Q: Which residue stands out at this site on YhjD, a protein from Bacillaceae?

A: A phenylalanine on one of the target's strands, where side chains from three helices of a 91-residue minibinder converge. All structures and changes in binding here are predictions, not measurements.

Q: The target sequence is: MRYLSEEDRELASRFLFLSMAILVIEKDIHTIEQGSFKIKEPYMELLRKMAHKAKSERRYLRGIMKSRQLDVMLLSKNESFSSYLFVSGGHEEKRNYFNPAIRKHVETIMYELMRKVLQPSEGKLASSGMEDLP

The starting binder is: DLLNGDADIIADALFEAIDELGKTYGKEYADGLRIAVRKFRRRSRGKSPATVRRNLREFFRQLDGIDKTDGSNFSEDLRREAEKELRRRAQ

Predicted structure:
């Protein structure tokens, strides 16, 4: 039996996995800073831009979630499974995740962020219709 | 019947099933399932049959929950393959 709407569940799930992606990106930045890379700054710049874009989206989602009294919190976690409580006003829904599936969700978000950062910026040539050509 | 086996026999059947299902689900998912089976085995080794059955039911309840969340079929697939392996060993 469901207690949250599909839309609310999708919003809270996106917020959850995006938040995890931010933590992963920030940890990877730290790891690369301390690693033995010969040239690391291009990777660092990519990751910093990904984190910035992710934090902007998370801020946007948090605003929507606040207006809907929607929240998500960790209940329990072990090596294989994680359990979260999704709350919307007076409704609650417990969701269990397989940790490799969580990683897949986070990877998908990181690929989305990477593509957005690496797409050509909207310069004057691009604004003249290159991405919008009929 | 997985509910009537010794903990090590059950775990071995589950590991064989995971090896087979890994061909479909991939290495990362197979490794995650192996971790869960190792925990089941650790908690169940040397315990009463009732405790082993309870731990095995808990293991599959967790899979049922993640199947509901992600729309997967791990619980049924793993049970089927493990029971197939147990039948093979009984011959």
């Amino acid at each position: 039996m469901r207690y949250l709407s599909e839309e609310d569940r999708e919003l809270a799930s996106r917020f959850l996995f995006l938040s995890m992606a931010i933590l992963v990106i920030e940890k990877d930045i730290h790891t690369i800073e301390q690693g033995s890379f010969k040239i690391k700054e291009p990777y660092m710049e990519l990751l910093r831009k990904m984190a910035h874009k992710a934090k902007s989206e998370r801020r946007y989602l948090r605003g929507i979630m606040k207006s809907r009294q929607l929240d998500v919190m960790l209940l329990s976690k072990n090596e294989s499974f994680s359990s979260y409580l999704f709350v919307s006003g007076g409704h609650e829904e417990k969701r269990n995740y397989f940790n490799p599936a969580i990683r897949k969700h986070v990877e998908t978000i990181m690929y989305e962020l990477m593509r957005k950062v690496l797409q050509p910026s909207e310069g004057k040539l691009a604004s003249s219709g290159m991405e919008d050509l009929p | 019947d997985l509910l009537n086996g010794d903990a090590d026999i059950i775990a071995d059947a589950l590991f064989e099933a995971i090896d087979e299902l890994g061909k479909t689900y991939g290495k990362e998912y197979a490794d995650g399932l192996r971790i869960a089976v190792r925990k089941f085995r650790r908690r169940s080794r040397g315990k009463s049959p009732a405790t082993v059955r309870r731990n095995l039911r808990e293991f599959f309840r967790q899979l049922d929950g993640i199947d509901k969340t992600d729309g997967s079929n791990f619980s049924e697939d793993l049970r089927r393959e493990a029971e197939k392996e147990l039948r093979r060993r009984a011959q």

How do they fit together?

A: That phenylalanine is Phe98, and the binder surrounds it with Tyr29 and Leu33 from helix 2, Ile66 from helix 3 and Phe74 from helix 4. The target's Phe81 meets the binder's Ala36, Gln62, Leu63 and Ile66. Polar links run from the binder's Glu28 to the target's Arg103, from Thr69 to Arg95 and Asn96, and from Asp70 to His105. This design is the baseline until a variant outranks it.

Q: Is binding preserved, improved or reduced following G32H with Q62G?

A: Reduced, in the prediction. In the baseline, the backbone of Gly32 hydrogen-bonds to the target's Ser80, and Gln62 rests against its Phe81. The variant has no reliably modelled position. Histidine may crowd a close approach, or glycine may sacrifice packing and helix stability, but the effects cannot be separated.

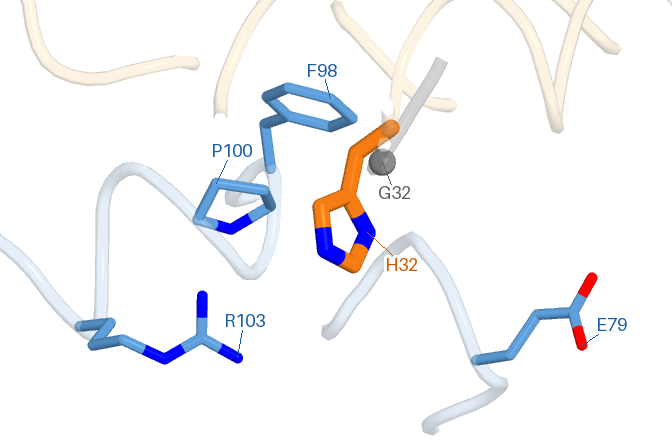
G32H, with the old residue in gray, the new side chain in orange and the target's Glu79, Phe98, Pro100 and Arg103 in blue. Here and below, any dashes link polar atoms that lie close in one sampled model; the text counts only contacts that most of the models share.

Q: Is E28D tolerated without loss of affinity?

A: Yes, with predicted affinity about unchanged. Glu28 forms a salt bridge with the target's Arg103, whereas the shorter aspartate only grazes that residue and Pro100. Keeping the negative charge may be enough here. The baseline retains glutamate.

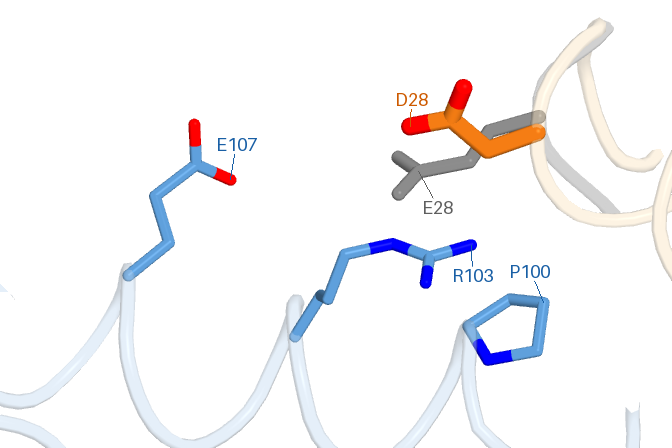
E28D beside the target's Pro100, Arg103 and Glu107.

Q: Would Y29W be a gain or a loss for binding?

A: A predicted loss. Tyr29 lies against the target's Phe98, Pro100 and Ala101, where strand gives way to helix. With tryptophan the docking becomes uncertain, perhaps because the larger ring system does not fit that corner.

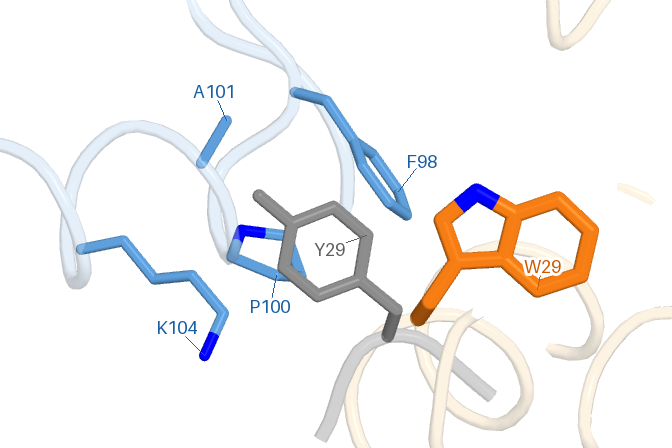
Y29W with the target's Phe98, Pro100, Ala101 and Lys104.

Q: Does Q62K preserve, improve or reduce binding?

A: It reduces predicted binding. Neutral glutamine leans on the target's Phe81, while the lysine variant cannot be placed with confidence. A positive charge may be unwelcome there, though no modelled contact confirms it.

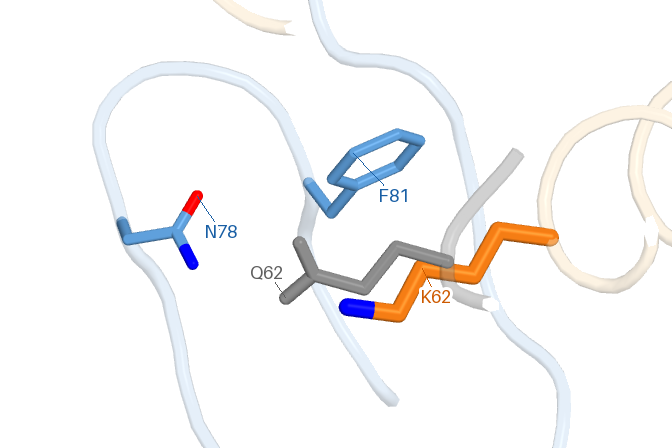
Q62K near the target's Asn78 and Phe81.

Q: Can the binder take E28Q without losing affinity?

A: No, affinity is predicted to fall. Glutamine has the reach of glutamate but lacks the charge for a salt bridge to the target's Arg103, and no dependable complex emerges. Since aspartate is tolerated, charge seems to matter more than length on this baseline.

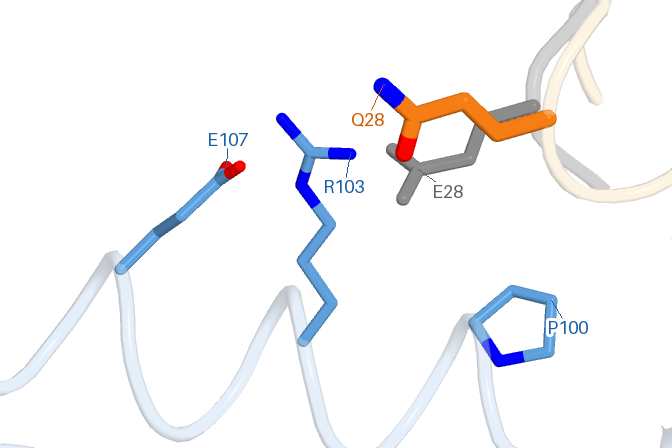
E28Q alongside the target's Pro100, Arg103 and Glu107.

Q: Would Q62Y together with T69S be a gain or a loss?

A: A loss, as computed. Gln62 touches the target's Phe81, and Thr69 both hydrogen-bonds to the target strand and packs against its Asn96 and Tyr97. The new contacts are uncertain. Tyrosine adds bulk, and serine keeps the hydroxyl but drops a methyl group, so either could be responsible.

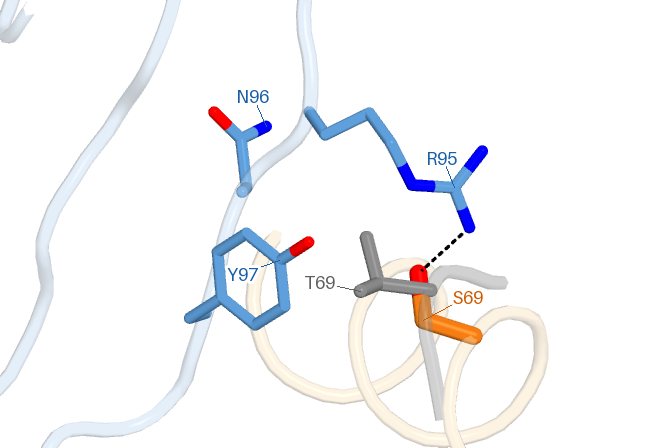
T69S with the target's Arg95, Asn96 and Tyr97.

Q: What happens to binding following E28K with T69N?

A: It is predicted to weaken. Lysine puts a positive charge where glutamate pairs with the target's Arg103, and asparagine changes the shape of a side chain bonded to the backbone of the target's Asn96. Both are plausible costs, but there is no trustworthy arrangement to inspect.

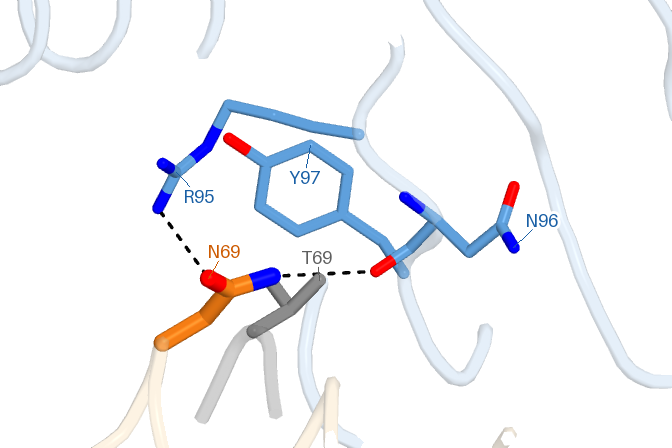
T69N beside the target's Arg95, Asn96 and Tyr97.

Q: Is L33F tolerated?

A: No, modelled affinity is lost. Leu33 sits against the target's Phe98, and with phenylalanine the binder finds no convincing placement. Both side chains are hydrophobic, which points to size or shape as the difficulty.

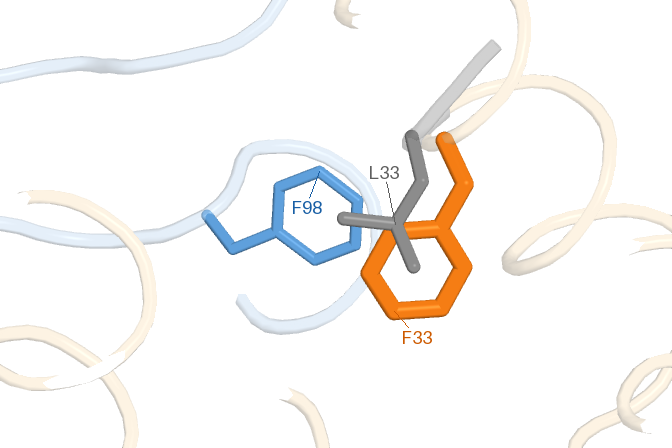
L33F next to the target's Phe98.

Q: Would I66V be a gain or a loss?

A: A large predicted gain, and it becomes the baseline. Ile66 lies among the target's Phe81, Tyr97 and Phe98. Valine, one carbon smaller, keeps those partners and also meets Asn96. A smaller residue reaching more of the target suggests that helix 3 can settle more snugly against the strand.

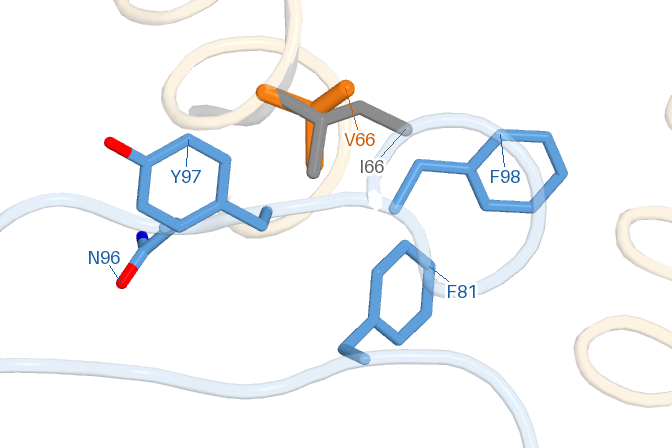
I66V among the target's Phe81, Asn96, Tyr97 and Phe98.

Q: With Val66 in place, is binding preserved, improved or reduced following L63P and D70N?

A: Greatly reduced, by prediction. Leu63 packs against the target's Phe81 and Asp70 hydrogen-bonds to its His105, but the variant's docking is unresolved. Proline may distort helix 3, and asparagine removes a charge from the histidine's partner. Neither swap is isolated.

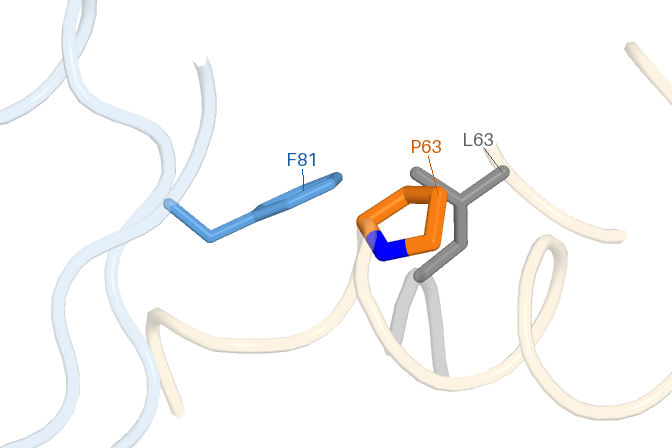
L63P near the target's Phe81, with the variant laid onto the earlier design's pose.

Q: Are E28D and T69D tolerated together?

A: No, computed affinity drops steeply. On this baseline Glu28 only brushes the target's Pro100, while Thr69 engages its Arg95, Asn96 and Tyr97. No reliable complex is modelled for the pair. Thr69 has more to lose, but this variant alone cannot assign the blame.

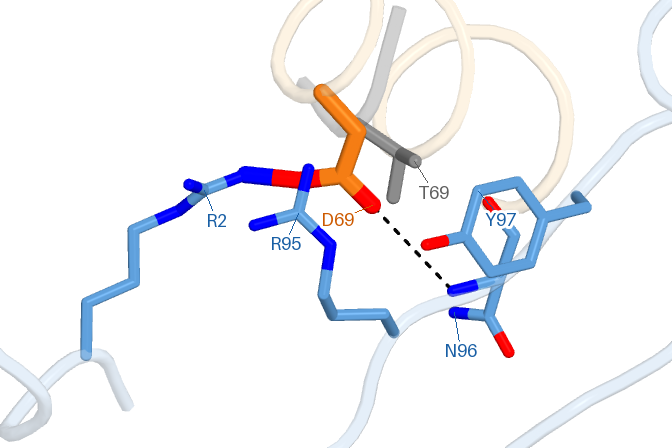
T69D with the target's Arg2, Arg95, Asn96 and Tyr97.

Q: Would E28D alone be a gain or a loss on this baseline?

A: A predicted loss, although the same swap is neutral in the starting design. Glutamate skims the target's Pro100, and aspartate skims Pro100 and Arg103. Such faint contacts do not explain the difference.

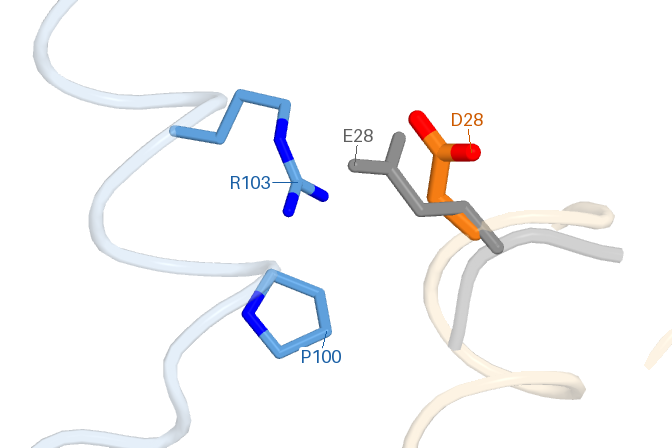
E28D near the target's Pro100 and Arg103.

Q: Is binding preserved, improved or reduced following V66A?

A: Improved, in the prediction, so Ala66 is carried forward. Alanine gives up valine's contact with the target's Asn96 but still meets Phe81, Tyr97 and Phe98. Elsewhere, the binder's Gln62 gains a backbone hydrogen bond to Asn96, while Gly32 loses its bond to the target's Ser80, Ala36 its packing with Phe81, and Thr69 its packing with Asn96. The binder seems to reseat itself around the smaller side chain, and alanine's preference for helices may also help.

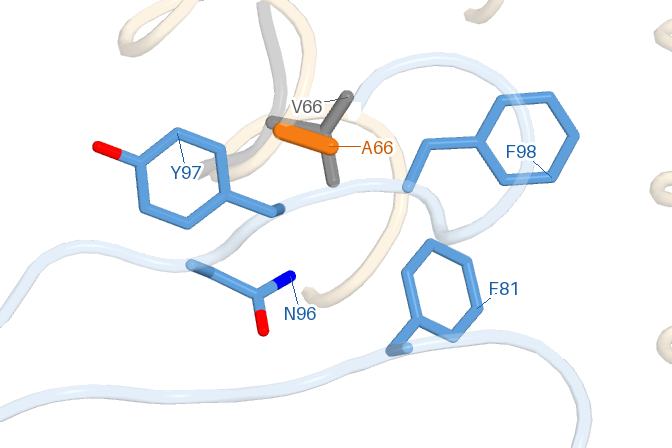
V66A among the target's Phe81, Asn96, Tyr97 and Phe98.

Q: Is D70L tolerated without loss of affinity?

A: No, the expected loss is large. Asp70 hydrogen-bonds to the target's His105, whereas leucine cannot and finds no lasting partner. The backbone bond from Thr69 to the target's Arg95 also disappears, suggesting that aspartate helps hold this part of helix 3 in place.

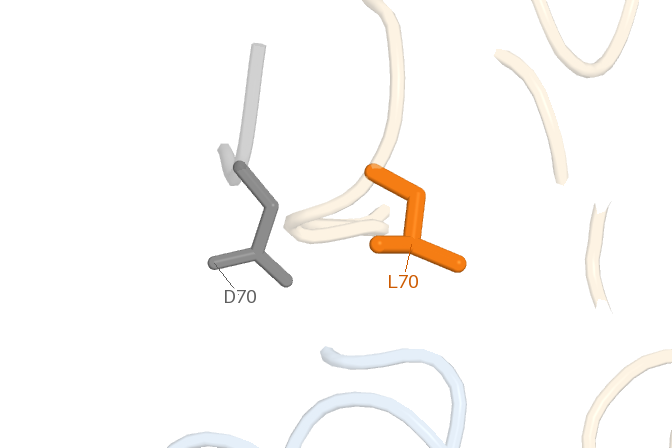
D70L, with the old binder laid onto the new pose and no target residue close enough to be drawn.

Q: Would T69E be a gain or a loss?

A: A large predicted loss. Glutamate forms a salt bridge with the target's Arg95 and lies against it and Tyr97. However, threonine's hydrogen bonds to Arg95 and the backbone of Asn96 are gone. The new charge pair apparently cannot replace that close fit to the strand.

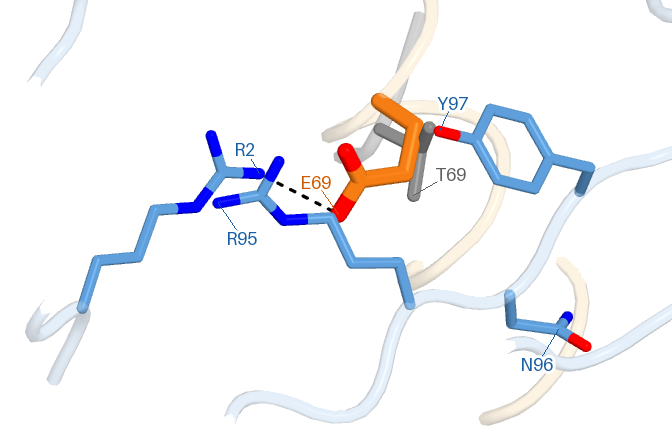
T69E beside the target's Arg2, Arg95, Asn96 and Tyr97.

Q: How does binding fare following T69D by itself?

A: It is greatly reduced, as modelled. Aspartate loses threonine's hold on the target strand and touches the target's His105 instead. The binder's Asp70 loses its bond to that histidine, and Ala36 its bond to the target's Ser80. With both acids faring badly, position 69 appears to prefer threonine's neutral, branched side chain.

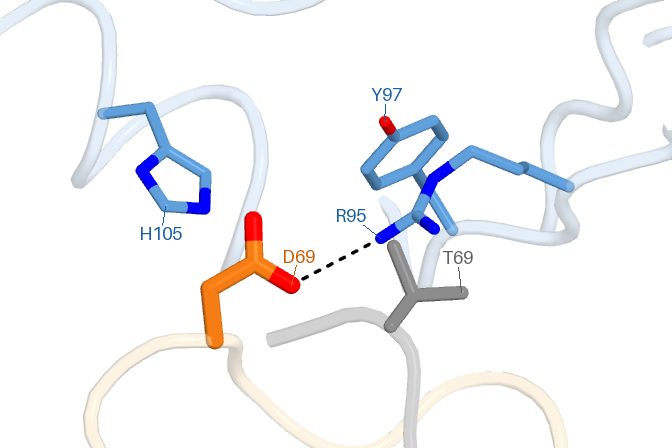
T69D with the target's Arg95, Tyr97 and His105, the old binder laid onto the new pose.

Q: Is E28Q tolerated on the Ala66 baseline?

A: Yes, predicted affinity is about the same, and the baseline stays. The salt bridge to the target's Arg103 gives way to glancing contacts with Pro100, Arg103 and Glu107, and the binder's Ala36 loses its bond to the target's Ser80. Less repulsion from Glu107 might compensate, but the contacts do not explain why this swap hurts only the starting design.

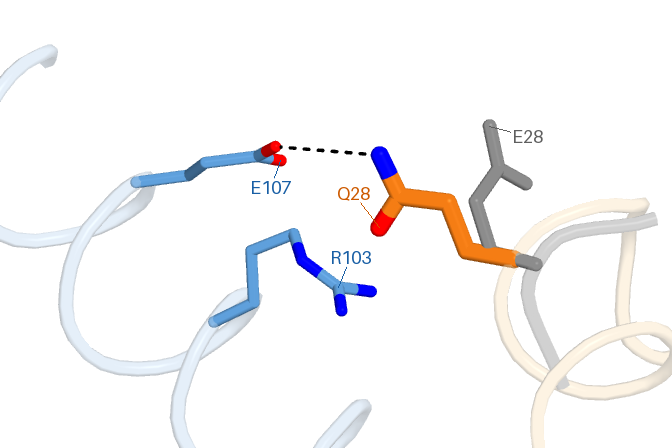
E28Q near the target's Arg103 and Glu107.

Q: Would G32L be a gain or a loss?

A: A heavy loss, by prediction. Gly32 sits just within reach of the target's Ser80, Phe98 and Pro100, and leucine leaves the binder without a credible placement. Helix 2 probably passes too close for a bulky side chain, which also fits the variant containing G32H.

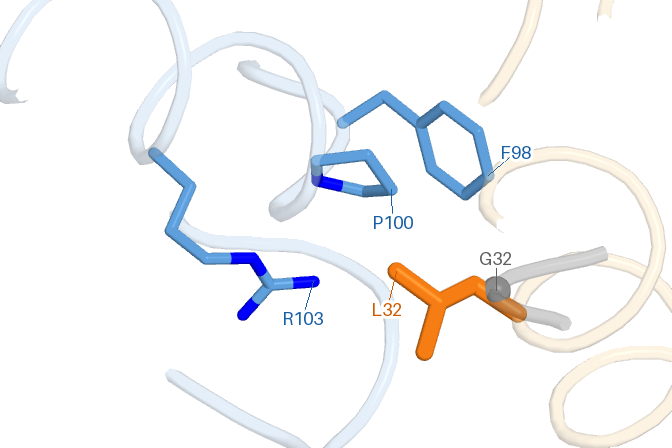
G32L with the target's Phe98, Pro100 and Arg103.

Q: Is binding preserved, improved or reduced following G65E with F74L?

A: Improved, as computed, and both swaps are kept. Gly65 hardly reaches the target's Asn96, whereas glutamate packs against it. Leu74 maintains phenylalanine's contact with the target's Phe98. The binder's Thr69 also gains packing with Arg95 and Asn96, and Asp70 with Tyr97. Replacing glycine may steady helix 3, and leucine may allow a closer fit, but neither can take the credit alone.

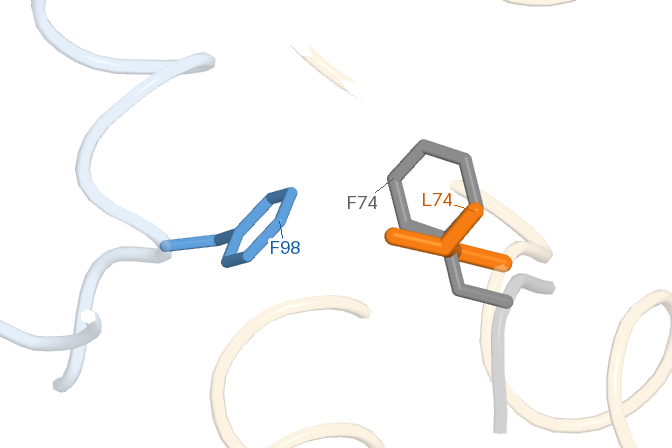
F74L next to the target's Phe98.

Q: Which design ranks best overall?

A: The one carrying G65E, I66A and F74L. Its predicted binding is far better than the start's, and its interface is modelled with confidence. Its sequence is: DLLNGDADIIADALFEAIDELGKTYGKEYADGLRIAVRKFRRRSRGKSPATVRRNLREFFRQLDEADKTDGSNLSEDLRREAEKELRRRAQ

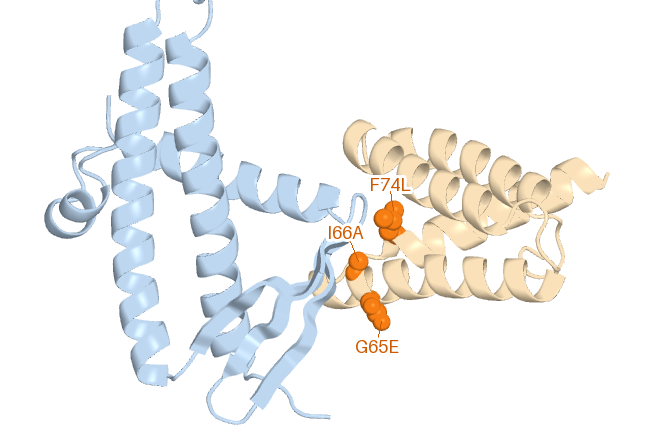
The whole final complex, with the target in pale blue, the binder in pale orange and the side chains that differ from the start as orange spheres.

Q: What does this target want from a binder?

A: The predictions favor compact hydrophobic packing against the target's Phe81, Tyr97 and Phe98. Binder position 66 shows this best, with valine ahead of isoleucine and alanine ahead of valine. Around it, Tyr29, Leu33 and Leu74 cover Phe98, Gln62 and Leu63 cover Phe81, and Glu65 meets the target's Asn96, though Glu65 and Leu74 are supported only as a pair.

They also favor precise polar contacts, with threonine at 69 for the target strand and aspartate at 70 for the target's His105. Glutamate at 28, facing the target's Arg103, is never bettered, but its importance depends on the rest of the binder. The predictions argue against bulk at 32, larger side chains at 29 and 33, lysine at 62, acids at 69, leucine at 70 and, less certainly, proline within helix 3.